# Replacements in a minibinder for ThiamineS protein

The target is ThiamineS protein from Synergistales.

Target sequence: MYVWVTVRLKGQLCWYDKERRRELTLEATSLTVRTILQKLGIPESELYMATVDGAKTSLDQPLKDGATVELLPAIGGG

Starting binder sequence: DRLLEEQEKYSGEELGRRLMRRMRREYARFFLENGKSEEVVEDFEEFMIGVIAEVHDYLLERFGIEEVRRFFREYPVKGLRRVVREYIRYLQ

Predicted complex (target, then binder):
């Protein structure tokens, strides 16, 4: 059983994607924001906030199939 | 910081311009240390103003002014060299 999510990379987060995509889809048997960051190679220190379908979420919240995840960067953090 | 306490009176773009102007000497120096032209510095500045505006507008619209204040209270200069390095990598 696979979970499919849409990931939107705000600000400079698209720099971590080889194709510089601002929006992409991911699938796996399970997904959280933390595993999304790992798959995309985005350090956790680069993230200010993640939302799932418009609501704040934690890094370890299991994601539902069809969720839209938006990632906001930490600017100058680090 | 009084600028950050008064940020509700600025558009996201105006806030971005003010913040980037405050840091310009520092990030321009980092670019020069890496052999980059003034044009690259200006492109970086415009890009980051856009990022600041995007985040500002997103947070204000969905979570209100207190979330905006919290975000910009944590906006220090100390990560600036790393951001410049990543931008240079992005240009390649």

Every structure and binding effect described here is computed, not measured.

## p.Tyr58Glu and p.Tyr90Phe

Binder Tyr58 lies against target Lys10 and Leu72 and hydrogen-bonds to Thr51 and Glu70, while binder Tyr90 meets target Trp15 and Arg20. Is this mutant predicted to bind better, worse or the same as the starting design?

Worse. Phe90 keeps both neighbors. Glu58 forms a salt bridge with Lys10 but gives up the ring's packing and hydrogen bonds and puts negative charge beside Glu70, probably a poor trade.

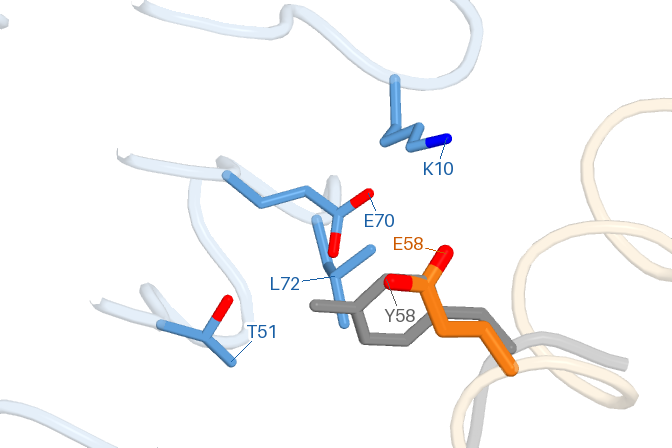
p.Tyr58Glu with target Lys10, Thr51, Glu70 and Leu72; close-ups show old side chains gray, new ones orange and target residues blue. Dashes in these pictures mark polar contacts in a single prediction; the discussion ignores those that don't recur across predictions.

## p.Ile52Glu and p.Arg62Ile

Binder Ile52 rests on target Ile75, and binder Arg62 grazes target Glu70. Is predicted binding lost?

Yes, it declines. Glu52 still meets Ile75, and Ile62 only brushes target Gly54. A charge against a hydrophobic residue, or removing a positive charge near Glu70, could be responsible.

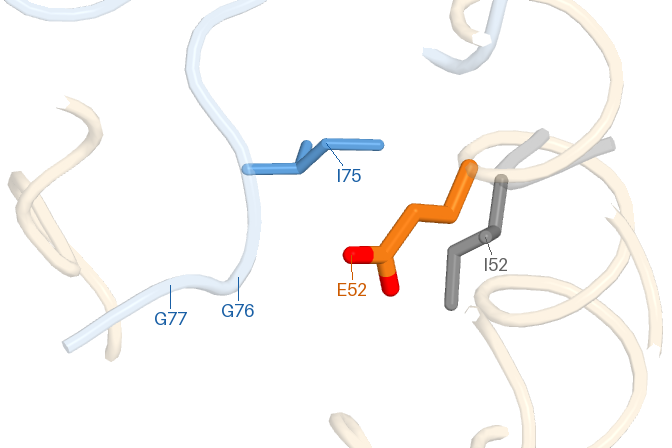
p.Ile52Glu with target Ile75, Gly76 and Gly77.

## p.Glu74Lys, p.Val83Leu and p.Glu86Ala

Binder Glu74 skims target Ile75, while binder Val83 and Glu86 sit against target Trp15. Is the predicted effect on affinity positive, negative or null?

Positive, most likely, and this mutant becomes the running best. Lys74 makes no lasting contact, Leu83 reaches target Gln12 as well as Trp15, and Ala86 stays on Trp15. Binder Tyr90 gains a backbone hydrogen bond with target Arg20. Less polar surroundings may suit the tryptophan, though no replacement is tested alone.

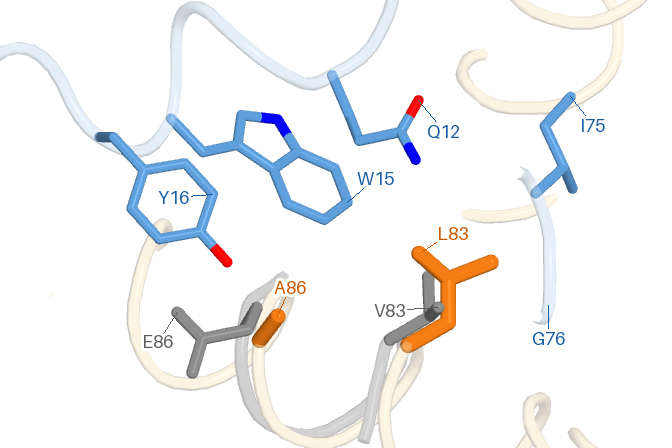
p.Val83Leu and p.Glu86Ala with target Gln12, Trp15 and Tyr16.

## p.Glu54Leu, p.Leu59Phe and p.Lys74His

Binder Glu54 touches target Lys10, hydrogen-bonds to the Gly11 backbone and pairs with Arg22. Binder Leu59 nestles against target Tyr48, Met49 and Leu72, and binder Lys74 has no regular partner. How does predicted binding compare with the running best?

It is far worse. Leu54 cannot make the polar bonds, and His74 remains unengaged. Phe59 keeps the same neighbors, but its bulk may contribute to binder Tyr58 losing its packing with target Lys10 and Thr51.

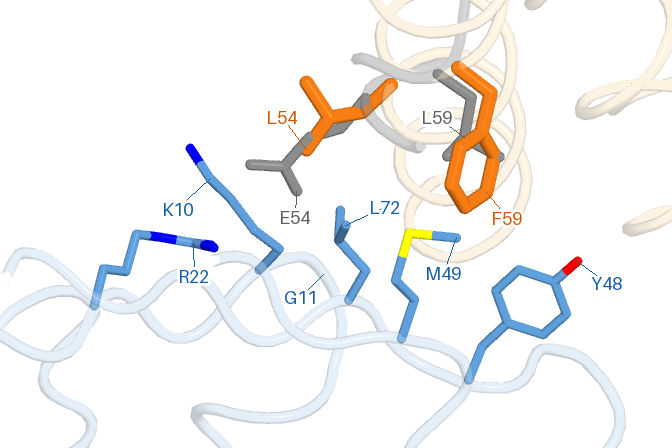
p.Leu59Phe and p.Glu54Leu with target Lys10, Gly11, Arg22, Tyr48, Met49 and Leu72.

## p.Met23Asn and p.Tyr75His

Binder Met23 lies off the interface, and Tyr75, in a binder loop, brushes target Ile75. Does this mutant lose predicted binding?

No, it gains, and becomes the running best. His75 settles against target Tyr48, and binder Arg82 adds a hydrogen bond to the target's Gly76 backbone. These contacts may help, although Asn23 could act indirectly from outside the interface.

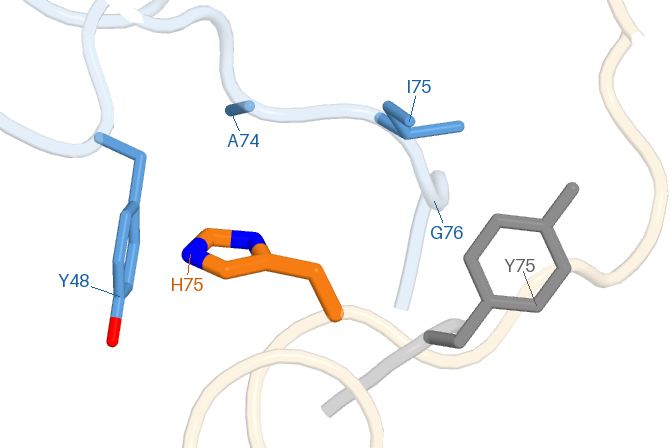
p.Tyr75His with target Tyr48, Ala74, Ile75 and Gly76.

## p.Ile52Val, p.Pro76Glu and p.Val77Ser

Binder Ile52, Pro76 and Val77 now make only glancing contact with the target's tail, Ile75 to Gly78. Does the predicted affinity effect rate as positive, negative or null?

Negative, most likely. Val52 meets Ile75, Glu76 disengages and Ser77 grazes Gly77. Farther away, binder Ala86 and Tyr87 leave target Trp15. Losing the proline may loosen the loop that positions their helix.

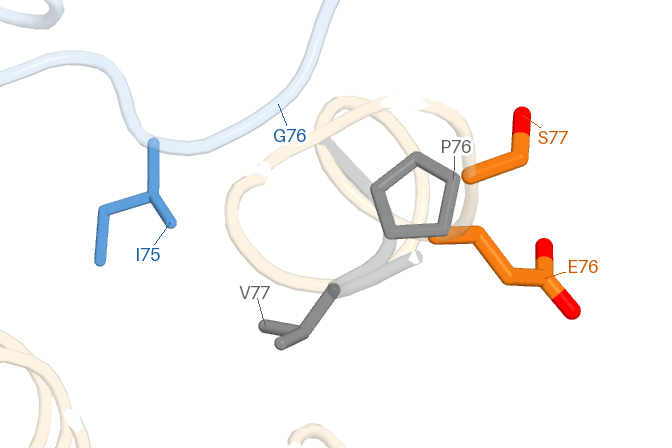
p.Pro76Glu and p.Val77Ser with target Ile75 and Gly76.

## p.Leu59Ala, p.Phe63Arg and p.Phe71Ile

Binder Leu59, Phe63 and Phe71 together cover target Tyr48, Met49, Thr51, Lys56, Leu72 and Ile75. Is this mutant expected to bind better, worse or the same?

Far worse. Ala59 falls out of contact, Arg63 retains only Met49, and Ile71 only Tyr48. Stripping so much hydrophobic cover from the target's strands is the likely cause.

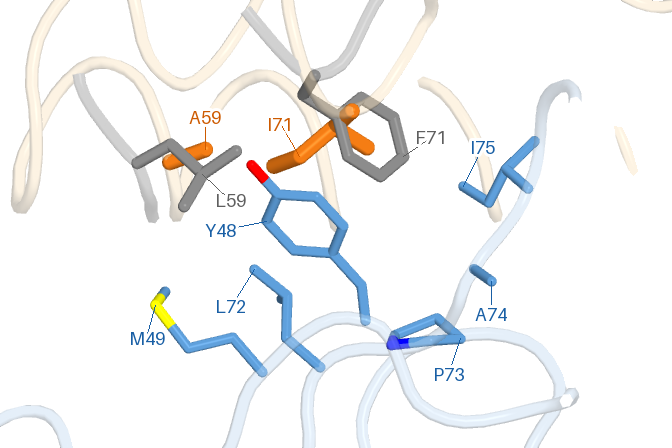
p.Phe71Ile and p.Leu59Ala with target Tyr48, Met49, Leu72 and Ile75.

## p.Pro76Leu and p.Arg82Asp

Binder Pro76 skims the target's terminal glycines. Binder Arg82 pairs with target Glu46 and hydrogen-bonds to the backbone of Ile75 and Gly76. Is binding predicted to be lost?

Yes, it declines. Leu76 reaches Ile75, but Asp82 keeps none of arginine's contacts. Reversing the charge near Glu46 may hurt, as may removing the loop's proline.

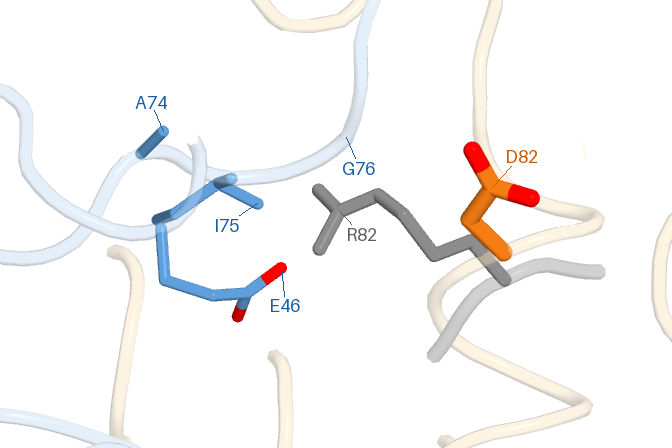
p.Arg82Asp with target Glu46, Ala74, Ile75 and Gly76.

## p.Phe44Trp and p.Leu59Ala

Binder Phe44 leans on target Trp15, and binder Leu59 on target Tyr48, Met49 and Leu72. Is the computed effect on affinity positive, negative or null?

Strongly negative. Trp44 stays on Trp15, while Ala59 again loses its partners, and binder Glu54 parts from target Arg22. Both Ala59 mutants fare badly, suggesting that alanine leaves a hydrophobic gap.

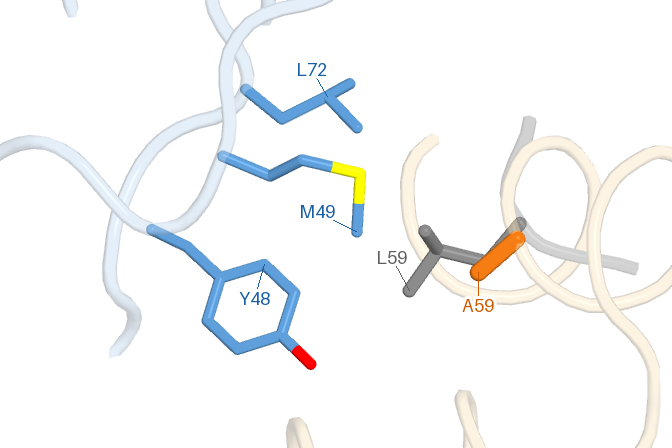
p.Leu59Ala with target Tyr48, Met49 and Leu72.

## p.Val51Leu, p.Phe63Tyr and p.Arg82Glu

Binder Val51 touches target Gly11 and Ile75, binder Phe63 covers target Met49, Thr51 and Lys56, and binder Arg82 links target Glu46 and the tail. Is predicted binding better, worse or unchanged?

Far worse. Leu51 keeps its neighbors. Tyr63 hydrogen-bonds to the target's Gly54 backbone, but both it and binder Tyr58 lose packing with Thr51. Glu82 disengages. Disturbed packing and charge reversal may both contribute.

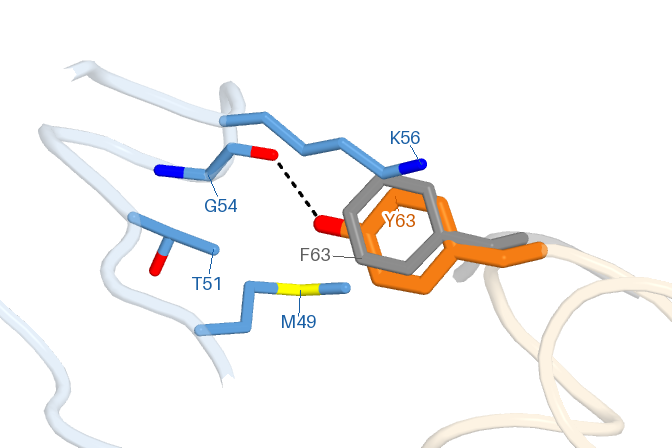
p.Phe63Tyr with target Met49, Thr51, Gly54 and Lys56.

## p.Glu54Gln and p.Val55Met

Binder Glu54 engages target Lys10, Gly11 and Arg22, and binder Val55 meets target Leu72, Pro73 and Ile75. Does predicted binding suffer?

No, it is roughly preserved, and the running best stays. Met55 keeps Leu72 and Pro73. Gln54 loses the Arg22 salt bridge but retains the Lys10 contact and Gly11 hydrogen bond, so reach and hydrogen bonding may matter more than charge.

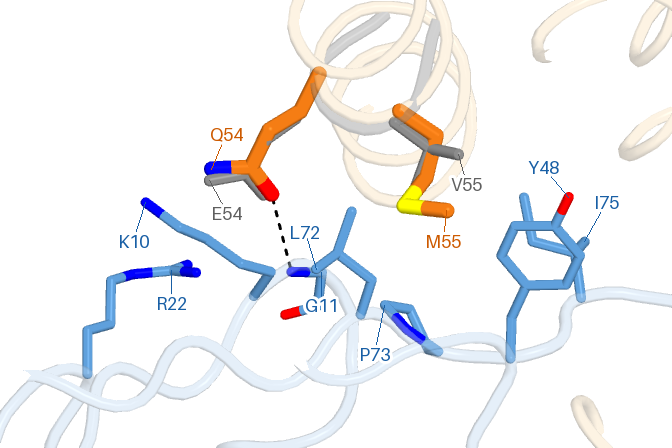
p.Val55Met and p.Glu54Gln with target Lys10, Gly11, Arg22, Leu72, Pro73 and Ile75.

## p.Glu67Met and p.His75Arg

Binder Glu67 hydrogen-bonds to target Tyr48, touches Met49 and pairs with Lys56. Binder His75 also adjoins Tyr48. How does this mutant rate for predicted affinity?

Strongly negative. Met67 keeps only Met49, Arg75 merely brushes the target's tail, and binder Leu59 slips off Tyr48 and Met49. The grip around Tyr48 apparently weakens from several sides.

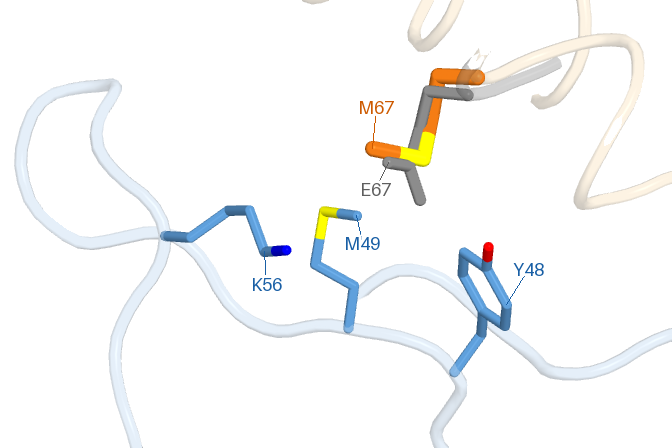
p.Glu67Met with target Tyr48, Met49 and Lys56.

## p.Arg82Lys and p.Leu83Val

Binder Arg82 bonds to target Glu46 and the tail, while binder Leu83 now touches target Gln12 and Ile75. Is modelled binding better, worse or the same?

About the same, so the running best stays. Val83 meets target Trp15, and Lys82 holds no stable contact. Arginine's particular bonds therefore seem dispensable, though the positive charge may still help.

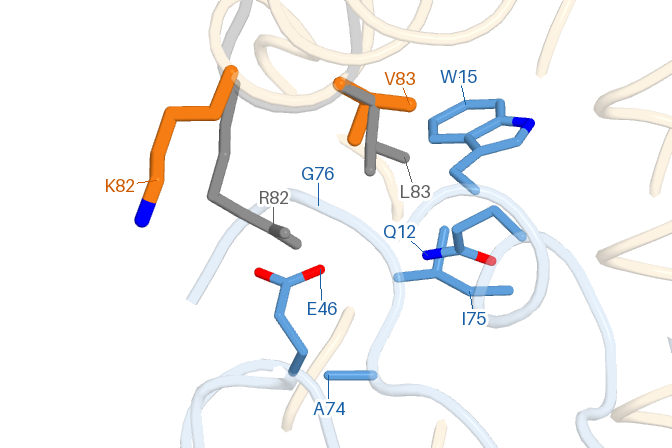
p.Leu83Val and p.Arg82Lys with target Gln12, Trp15, Glu46, Ile75 and Gly76.

## p.Ile52Lys, p.Glu54Asn and p.Phe71Asp

Binder Ile52 grazes target Ile75, binder Glu54 engages target Lys10, Gly11 and Arg22, and binder Phe71 spans target Tyr48 and Ile75. Is predicted binding lost here?

Yes, it falls sharply. The binder shifts, with Lys52 and Asp71 hydrogen-bonding to the Ile75 backbone. Asn54, perhaps too short, loses its partners, and binder Tyr58 loses its hydrogen bond to target Thr51. New bonds to the tail apparently cannot compensate.

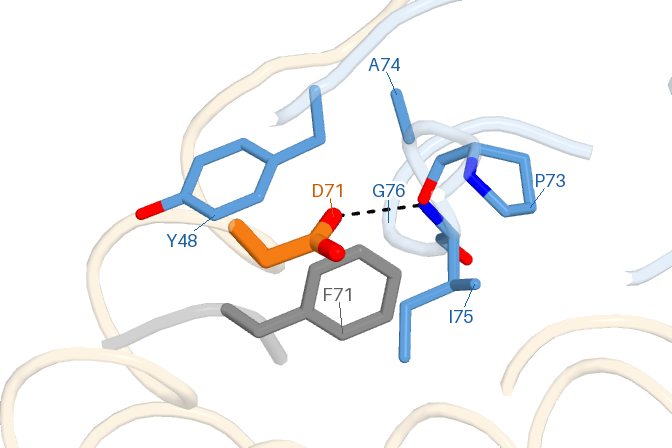
p.Phe71Asp with target Tyr48, Ala74 and Ile75.

## p.Arg25Lys, p.Phe71His and p.His75Tyr

Binder Arg25 is off the interface. Binder Phe71 and His75 both adjoin target Tyr48, and Phe71 also meets Ile75. Is the predicted affinity effect positive, negative or null?

Null, most likely, leaving the running best in place. Lys25 stays unengaged. His71 keeps both neighbors and hydrogen-bonds to the target's Pro73 backbone, while Tyr75 meets Tyr48. Keeping rings at both positions may preserve the fit.

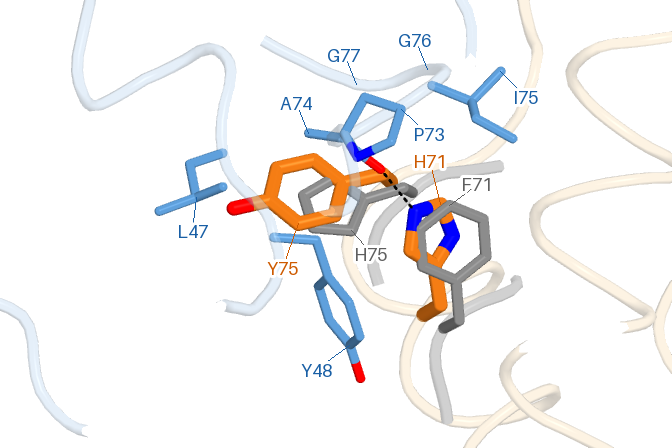
p.Phe71His and p.His75Tyr with target Tyr48, Pro73, Ala74 and Ile75.

## p.Glu54Trp, p.Val77Tyr and p.Arg82Tyr

Binder Glu54 bonds to target Gly11 and Arg22, binder Val77 skims the target's tail, and binder Arg82 links that tail and target Glu46. Is predicted binding better, worse or the same?

Worse. Trp54 only touches target Lys10, Tyr77 grazes the tail, and Tyr82 disengages. Binder Tyr58 also loses its hydrogen bond to target Thr51. The rings seem to be poor substitutes for the polar side chains.

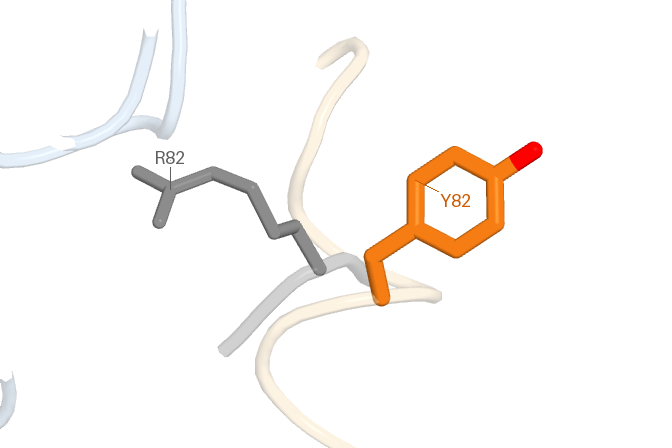
p.Arg82Tyr, with the old binder laid onto the new pose and no target residue close enough to draw.

## p.Met48Ala, p.Phe71Arg and p.Tyr87Ile

Binder Met48 brushes target Trp15 and Ile75, binder Phe71 spans target Tyr48 and Ile75, and binder Tyr87 rests on Trp15. Does computed binding drop?

Yes, steeply. Ala48 loses contact, Ile87 stays on Trp15, and Arg71 keeps its neighbors while adding hydrogen bonds to the target's backbone. Binder Arg82 and Tyr90 each lose a hydrogen bond. The contacts explain little of so large a drop.

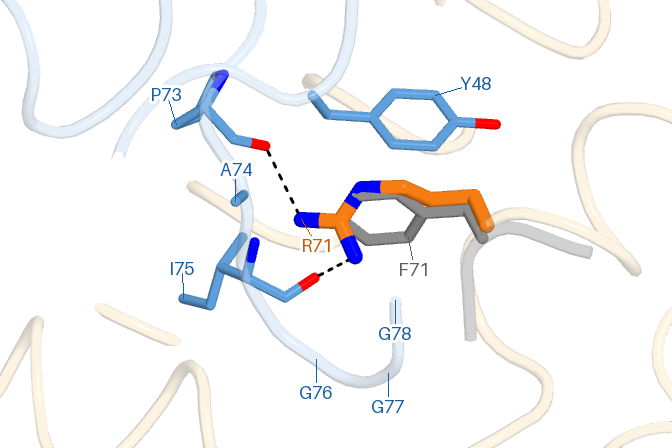
p.Phe71Arg with target Tyr48, Pro73, Ala74 and Ile75.

## p.Glu54Met, p.Arg62Pro and p.Tyr90Asp

Binder Glu54 engages target Lys10, Gly11 and Arg22, and binder Arg62 grazes target Glu70. Binder Tyr90 meets target Trp15, Tyr16 and Arg20. Is the expected effect on affinity positive, negative or null?

Strongly negative, and no reliable bound arrangement emerges, so new contacts are unknown. Proline may break the helix, Met54 lacks a polar tip, and Asp90 lacks a ring for Trp15.

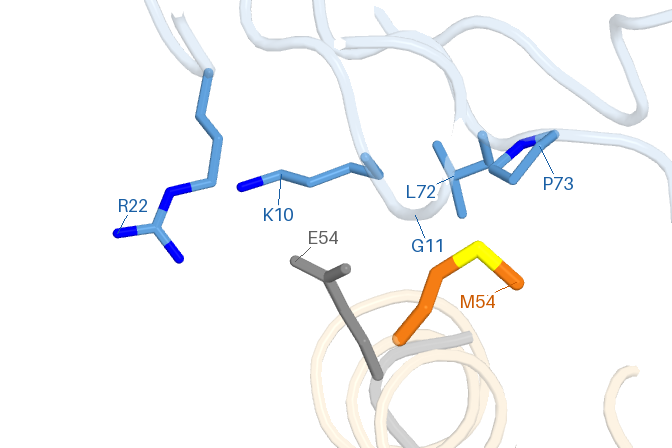
p.Glu54Met with target Lys10, Gly11, Arg22, Leu72 and Pro73.

## What does this target want from a binder?

The overall best carries p.Met23Asn, p.Glu74Lys, p.Tyr75His, p.Val83Leu and p.Glu86Ala. It is predicted to bind far better than the start, with a confidently modelled interface.

Final binder sequence: DRLLEEQEKYSGEELGRRLMRRNRREYARFFLENGKSEEVVEDFEEFMIGVIAEVHDYLLERFGIEEVRRFFRKHPVKGLRRLVRAYIRYLQ

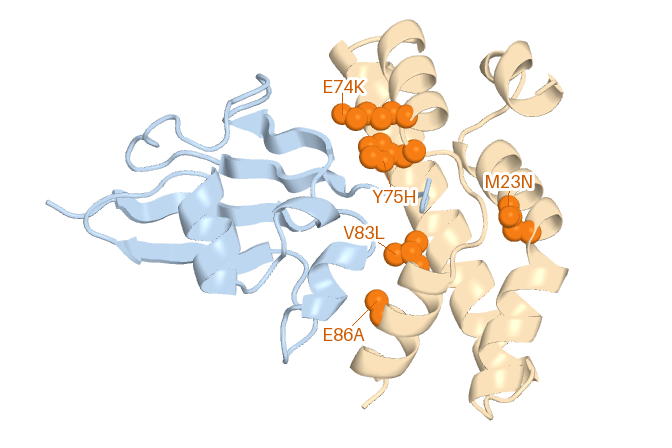
The final complex, with the target pale blue, the binder pale orange and changed side chains as orange spheres.

The predictions favor hydrophobic cover of the target's strands by binder Val55, Tyr58, Leu59 and Phe63, with Tyr58 also hydrogen-bonding to target Thr51 and Glu70. Around target Tyr48, they favor an acid at binder position 67 and rings at 71 and 75. Target Trp15 appears to suit nonpolar and aromatic neighbors, supplied by binder Phe44, Phe47, Ala86, Tyr87 and Tyr90. Binder position 54 does best with glutamate or glutamine reaching the target's Gly11 backbone, and position 82 with arginine or lysine.

The predictions discourage resizing binder Leu59, putting charges at 58 or 71, placing acids at 82, removing Pro76 and introducing proline into the main binding helix. Because every mutant combines replacements, each of these preferences remains an inference.